# Mutating an antibody Fv against a Leeia DUF4936 protein

The starting design is an antibody Fv that sits across the helices and a neighbouring strand of its target, a DUF4936 family protein from Leeia. All structures here are computed, and every verdict on binding is a prediction rather than a measurement.

Target: MSLSLYVYYKVAPTEQAALWPAVQQLQACLTALCQRFELQHRCDDASTWMECYLGITDRDAFQQHMQAALQSIPQPWPARHEEWFTPLDFPQQR

Starting design: VH: QVQLQQSGPGLVKPSGTLSLTCAVSGAEDTRNLWQSWVRQSPGRGLEWIGGILNNTYRSYSPSLKSRVTMSVDQPKNQFSLHLTSVTAADTAVYYCARRRFKHGYWGQGTLVTVSS VL: DIQLTQSPSSLSVSVGDRVTITCRASQAIYTALAWYQQKPGKAPKLLLYAASKLQSGVPSRFSGSGSGTDFTLTISSLQPEDFATYYCQHLFPAYFFGGGTKVEIK

Predicted starting complex, target first:
């Protein structure tokens, strides 16, 4: 089962330079646990960031690694809004 | 077939700079890459030196941080290690490594001896 | 920094034996631990990631367990090609290795 995780939050402009390397460190330790990851910002709001994680095959391992990394990285993290998705499989038509 | 080929001098004088390059062939992926260097002293275990996420974020071992830099030459698909002010304690076999998701690859290893 | 303590430092065993190697972290790392096998003159080979997940191409006689601070690598029935040194590694923030466990023929 391939899962996706999207994590979004607002980042004050004065905090962005410190947070960016912390997110890089977080994503580095998740490299083996998802097929693809990105860091994006909202098109109409450069202060809304989104972490994207695609192709997660082991949700528990992913969550445990993320939690461990968040606890160990000395960064005050913004409140993280997480949304988990699974592929939408519609019955074949015709 | 992804292959990692290491190159660089095997002998370095004390107080000099150790420089190694890892050339990657056969890889199609250009993003979400963790590329790193590890060393192993004679009769000792493995020691992580540092890593680069993609081409931007670098993380180094705290014990080596003041003397180490790593770089990426993206057009050549190569990444490099530089360790300054070397001493005999830096004599080791050095390995490069590349990780993307479930795929991990290692270079062949390079013995670097620090000696007059 | 997180320290990893492996035990034992060496084992003398016979083909067919069940082998257990332990790795203890100085603080909780959940399942953020990998196991490597290294033969003389060769680069390390990844065996397990996320404490218990088998890397592609690794025989099923290798298994791992643990969550938190105490981790175990088990070889259910040792084969001649399994004589090697085994390392644990935590995967952040500094990616440190354990001291290694050499598995030798008795």
């Amino acid at each position: 089962m391939s899962l996706s995780l999207y994590v979004y939050y607002k980042v004050a402009p004065t905090e962005q330079a410190a947070l960016w390397p912390a997110v890089q460190q977080l994503q580095a330790c998740l490299t083996a646990l998802c097929q693809r990851f990105e860091l994006q910002h909202r098109c109409d709001d450069a202060s809304t960031w989104m972490e994207c994680y695609l192709g997660i095959t082991d949700r528990d391992a992913f969550q445990q690694h993320m939690q461990a990394a968040l606890q160990s990285i000395p960064q005050p993290w913004p409140a993280r809004h997480e949304e988990w998705f699974t592929p939408l499989d519609f019955p074949q038509q015709r | 077939q992804v292959q990692l080929q290491q190159s660089g001098p095997g002998l370095v004088k004390p107080s000099g700079t150790l420089s190694l390059t890892c050339a990657v062939s056969g890889a199609e992926d250009t993003r979400n890459l963790w590329q790193s260097w590890v060393r192993q002293s004679p009769g000792r275990g493995l020691e992580w030196i540092g890593g680069i996420l993609n081409n931007t974020y670098r993380s180094y071992s705290p014990s080596l941080k003041s003397r180490v830099t790593m770089s990426v030459d993206q057009p050549k698909n190569q990444f490099s290690l530089h360790l300054t002010s070397v001493t005999a304690a830096d004599t080791a076999v050095y390995y490069c490594a590349r990780r993307r998701f479930k795929h991990g690859y290692w270079g062949q290893g390079t013995l670097v001896t620090v000696s007059s | 920094d997180i320290q990893l303590t492996q035990s034992p430092s060496s084992l003398s065993v016979s083909v067919g034996d069940r082998v257990t190697i332990t790795c203890r972290a100085s603080q909780a790392i959940y399942t953020a631990l990998a196991w490597y096998q290294q033969k003389p003159g060769k680069a390390p080979k990844l065996l397990l990631y996320a404490a218990s997940k088998l890397q592609s191409g690794v025989p099923s006689r290798f298994s791992g367990s643990g969550s938190g601070t105490d981790f175990t690598l088990t070889i259910s029935s040792l084969q001649p090609e399994d004589f090697a040194t085994y390392y644990c590694q935590h995967l952040f923030p500094a990616y440190f290795f354990g001291g290694g466990t050499k598995v030798e023929i008795k």

Binder residues are marked VH or VL and numbered sequentially along each chain; unmarked residues belong to the target. VH covers the stretch from P21 to F37, while VL lies mainly along D58 to S72 and also reaches C29 and L33.

## Design 1: VL K53R

What does exchanging lysine for arginine in CDR-L2 do?

Result: Predicted affinity rises, and this becomes the running best. Both side chains form a salt bridge with D58, though arginine's broader charged group may pair more readily. Elsewhere, VL F92 trades A68 for Q25 and I73, so the benefit may not be purely local.

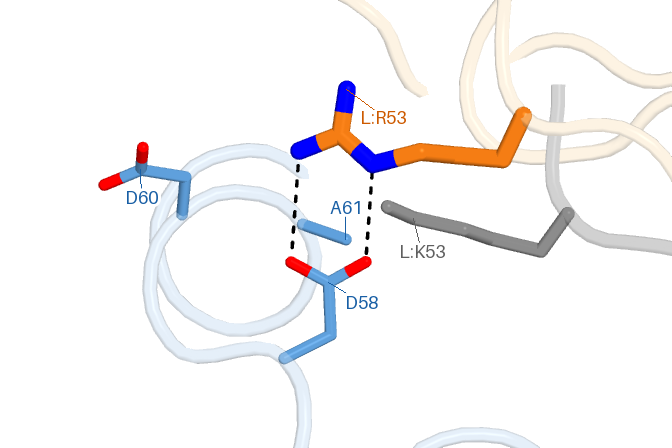
VL K53R, with the old side chain gray, the new one orange, and target D58, D60 and A61 blue. Throughout, dashed lines are the polar contacts of just the one model drawn; the description keeps to bonds found in a majority of the models.

## Design 2: VL Y49I

How does isoleucine fare in place of this framework tyrosine?

Result: The mutation is expected to hurt. Tyrosine only grazes D58 in the running best, whereas isoleucine rests against A32. However, VH W34 loses T31, VH R99 loses A32 and VL Y30 loses Q64, suggesting that the ring helps seat both chains.

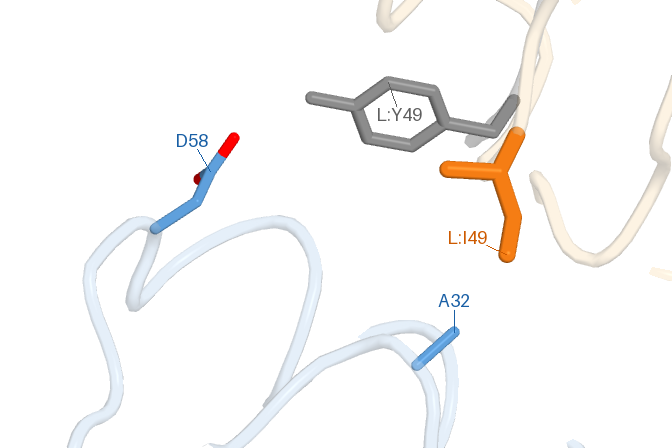
VL Y49I beside target A32 and D58.

## Design 3: VH Y57T

What happens when a CDR-H2 tyrosine becomes threonine?

Result: The modelled interaction gets much weaker. Tyrosine lies along the helix at P21, Q24 and Q25, hydrogen-bonding to Q25. Threonine reaches only Q24, and its hydrogen bond there apparently cannot replace the ring's broad coverage.

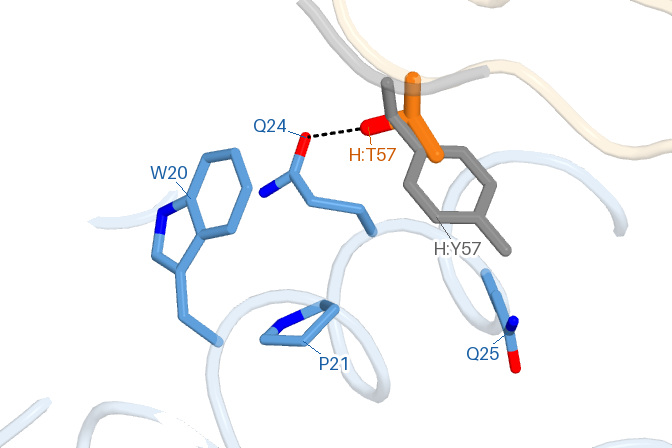
VH Y57T with target W20, P21, Q24 and Q25.

## Design 4: VH F101T

What if threonine replaces the phenylalanine of CDR-H3?

Result: Predicted affinity falls sharply. The backbone hydrogen bond with T31 survives, but of the ring's partners, A32, L33, C34 and Q35, only Q35 remains. A small polar side chain probably leaves this loop poorly covered.

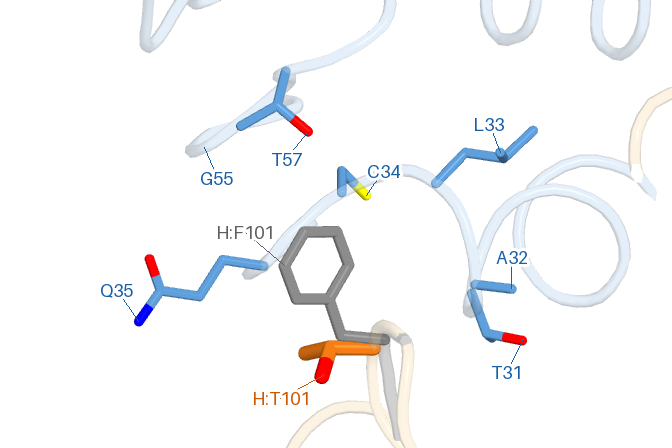
VH F101T with target T31 to Q35, G55 and T57.

## Design 5: VH R31K

Does it matter which positive residue occupies this CDR-H1 position?

Result: The swap is predicted to be harmless but no improvement, so the running best keeps arginine. Arginine forms a salt bridge with E38 while sitting near the positive R36; lysine makes no lasting contact. Losing an attraction and a repulsion together may roughly cancel out.

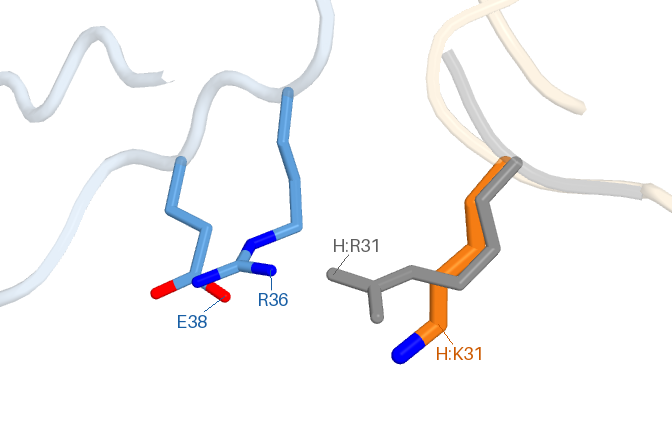
VH R31K near target R36 and E38.

## Design 6: VH R100Q

What comes of turning this CDR-H3 arginine into neutral glutamine?

Result: The change is predicted to be harmful. Arginine hydrogen-bonds to the backbone of Q35, while the shorter glutamine merely brushes T31. VH N32 picks up a bond to that backbone, seemingly without making up the loss.

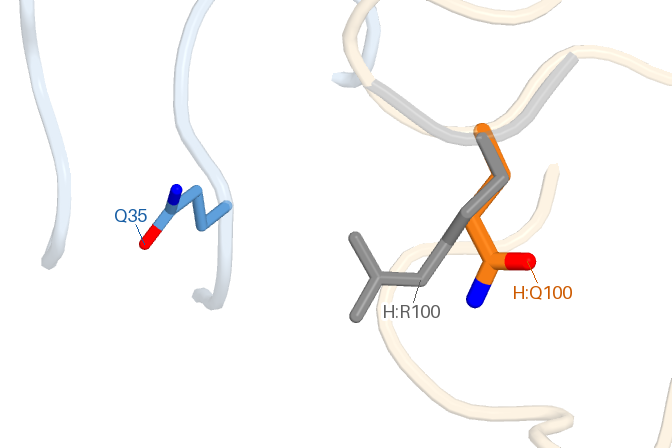
VH R100Q beside target Q35.

## Design 7: VH S59H

How does a larger side chain fare at this CDR-H2 serine?

Result: Predicted affinity stays about level, and the mutation is not carried forward. Serine has no stable partner on the target, and histidine reaches Q25. Touching a flexible polar side chain may simply be worth little.

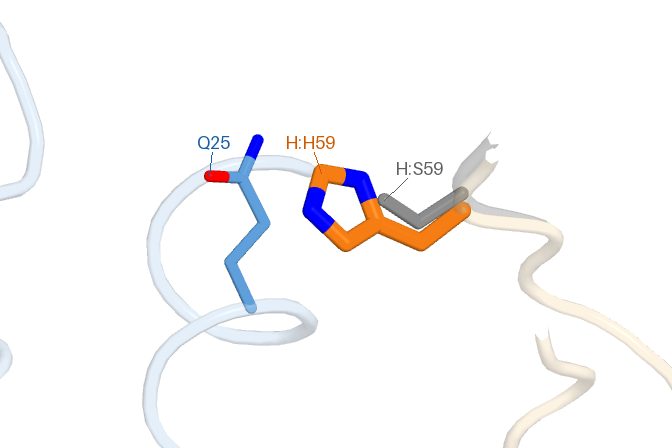
VH S59H beside target Q25.

## Design 8: VL Y49S

What does serine do in place of the framework tyrosine?

Result: This is expected to hurt badly. The faint contact with D58 disappears, and VH Y57 loses P21, VL Y30 loses Q67 and VL T31 loses Q64. As with isoleucine, the effects spread across both chains, which fits a supporting role for tyrosine's bulk.

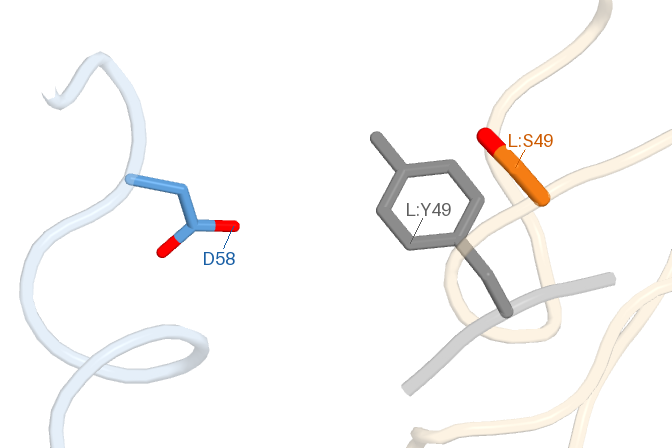
VL Y49S with target D58.

## Design 9: VL F92Q

What if the CDR-L3 phenylalanine at this position becomes glutamine?

Result: The modelled interaction gets weaker. Phenylalanine spans two helices, touching Q25, C29, A69, S72 and I73. Glutamine keeps C29 and A69, adds H65 and A68, and hydrogen-bonds to the H65 backbone. That bond may not repay the cost of burying a long polar side chain.

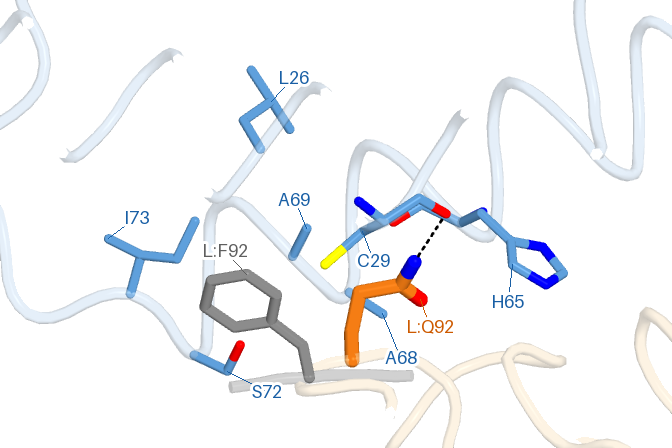
VL F92Q among target C29, H65, A68, A69, S72 and I73.

## Design 10: VL T31H

How does histidine compare with threonine in CDR-L1?

Result: Predicted affinity falls steeply. Histidine keeps threonine's contact with Q64 and adds a hydrogen bond to it, plus another from its own backbone to H65, while VL Y30 loses Q67. These contacts do not explain so large a drop.

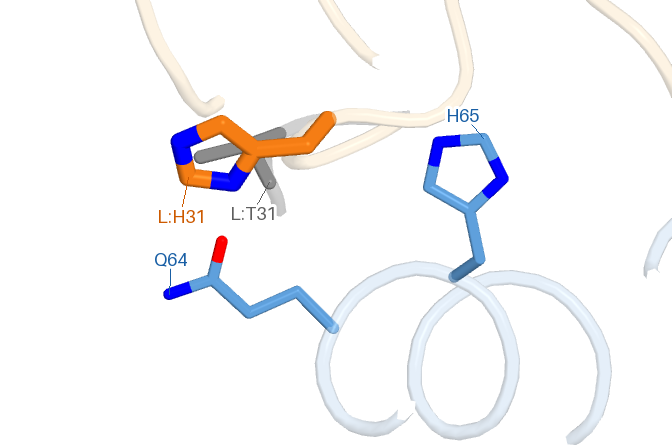
VL T31H beside target Q64 and H65.

## Design 11: VH F101Q

What does glutamine do in place of the CDR-H3 phenylalanine?

Result: It is predicted to be very harmful. Glutamine retains the T31 backbone bond and contact with A32 and C34, and it hydrogen-bonds to the backbone of G55. It gives up L33 and Q35, however, and polar bonding seems a poor substitute for the ring's nonpolar face.

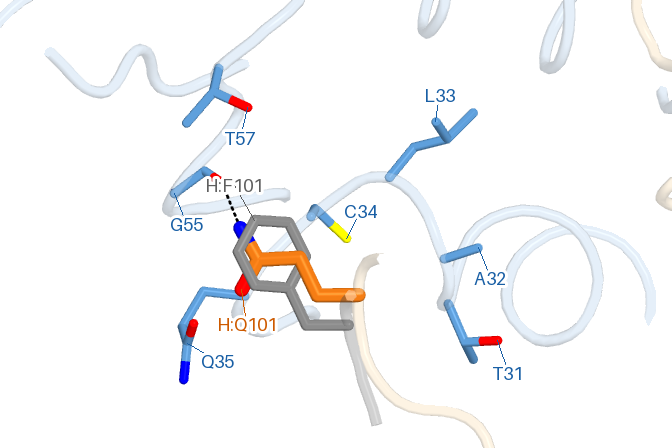
VH F101Q with target T31 to Q35, G55 and T57.

## Design 12: VL A50I

What follows from enlarging this CDR-L2 alanine?

Result: The mutation is expected to hurt. Alanine sits against A61, whereas isoleucine meets L33 and H65. Despite some gains elsewhere, VL Y30 loses Q67, VL T31 loses Q64 and VH Y57 loses P21, as though the extra bulk shifts the Fv.

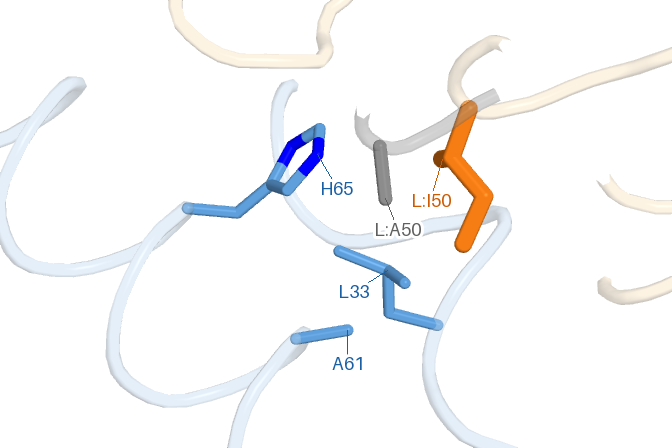
VL A50I among target L33, A61 and H65.

## Design 13: VH Y57A

What if the CDR-H2 tyrosine is trimmed to alanine?

Result: The modelled interaction weakens. Alanine touches Q24 but loses P21 and Q25, including the hydrogen bond, again pointing to the value of the ring's reach. The contacts leave unclear why threonine costs more.

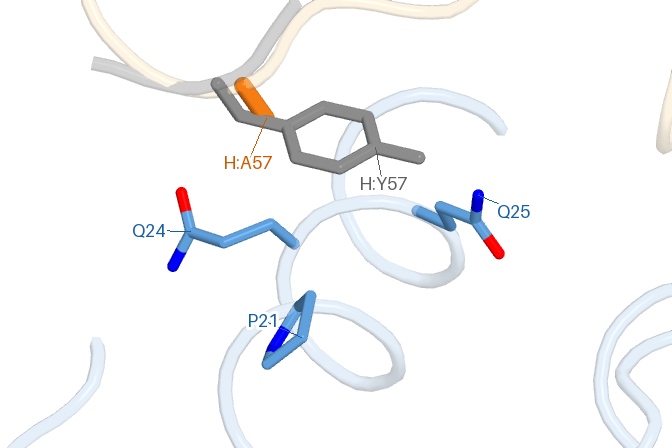
VH Y57A with target P21, Q24 and Q25.

## Design 14: VH F101L

Can leucine, also hydrophobic, stand in for the CDR-H3 phenylalanine?

Result: Predicted affinity falls a long way. Leucine holds the T31 backbone bond and touches C34 and Q35, but misses A32 and L33. Taken with threonine and glutamine, this suggests that the loop needs a broad, flat ring and that hydrophobicity alone is insufficient.

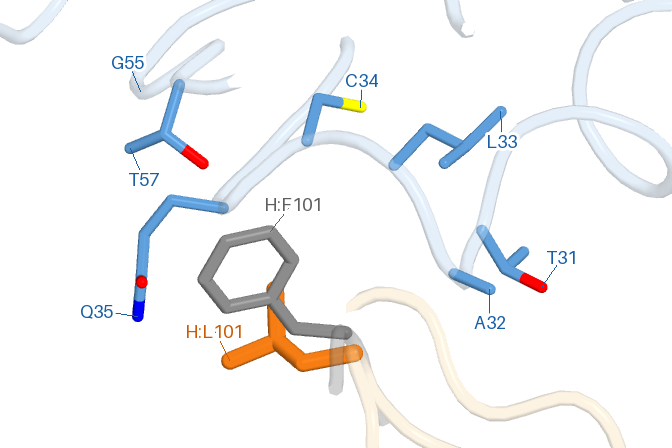
VH F101L with target T31 to Q35, G55 and T57.

## Design 15: VH N32H

How does histidine fare in place of the CDR-H1 asparagine?

Result: The mutation is predicted to be helpful and joins VL K53R in the running best. Like asparagine, histidine lies against R36 and F37 and hydrogen-bonds to the F37 backbone. The gain may come from its neighbours: VH N54 now meets F37, and VH R31 no longer sits close to the like charge of R36.

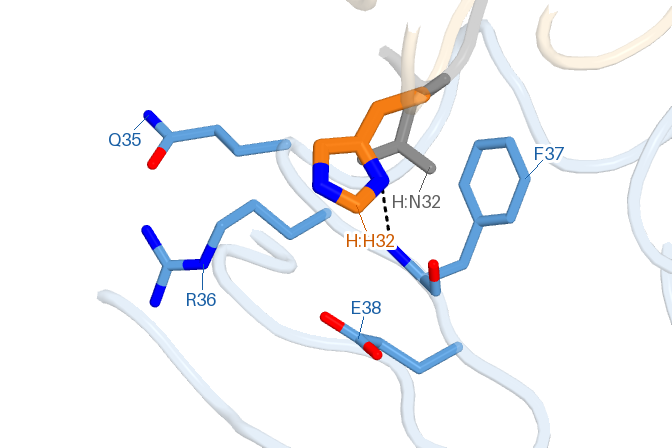
VH N32H along target Q35, R36, F37 and E38.

## Design 16: VL F92T

What does threonine do in place of the CDR-L3 phenylalanine?

Result: The modelled interaction gets stronger, making this the running best. Phenylalanine by now touches Q25 and C29, and threonine rests on A68 instead, while VL P93 and VL Y95 gain contact with C29. A short side chain may let the loop settle closer in a way that the longer glutamine does not.

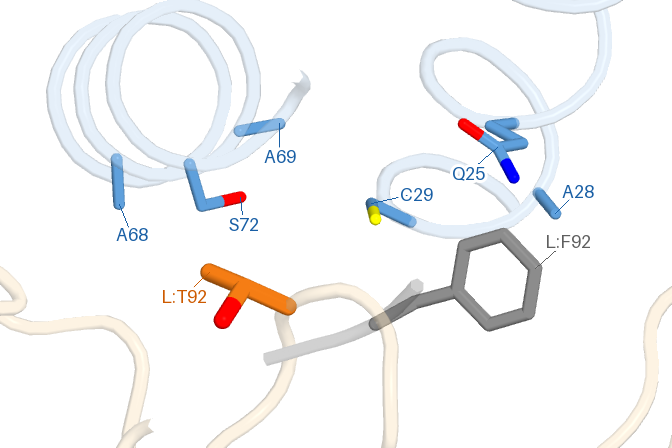
VL F92T among target Q25, A28, C29, A68, A69 and S72.

## VH N32H with VL K53R/F92T

Design 16 is the best overall. It carries VH N32H and VL K53R/F92T, and its predicted affinity is far above that of the starting design.

Final design: VH: QVQLQQSGPGLVKPSGTLSLTCAVSGAEDTRHLWQSWVRQSPGRGLEWIGGILNNTYRSYSPSLKSRVTMSVDQPKNQFSLHLTSVTAADTAVYYCARRRFKHGYWGQGTLVTVSS VL: DIQLTQSPSSLSVSVGDRVTITCRASQAIYTALAWYQQKPGKAPKLLLYAASRLQSGVPSRFSGSGSGTDFTLTISSLQPEDFATYYCQHLTPAYFFGGGTKVEIK

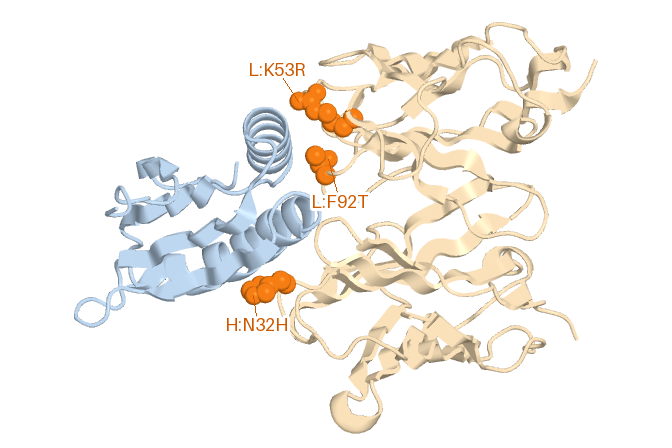
The final complex, with the target pale blue, the binder pale orange and the mutated side chains as orange spheres.

## What this target wants from a binder

The predictions favor aromatic anchors: VH F101 against the loop from A32 to C34, and VH Y57 along the helix from W20 to Q25. They also favor tyrosine at VL 49, probably as a support for the surrounding interface.

Among polar positions, the models prefer arginine at VL 53, which ends up paired with both D58 and D60, and histidine at VH 32 against the strand at F37. Arginine is preferred to glutamine at VH 100, although its bond to Q35 is absent from the final model. VH 31 and VH 59 tolerate the substitutions tried.

Facing the helix from A61 to S72, compact residues are favored: threonine at VL 31 and VL 92, and alanine at VL 50. The predictions argue against enlarging these, shrinking the aromatic anchors, or trading broad packing for a new hydrogen bond.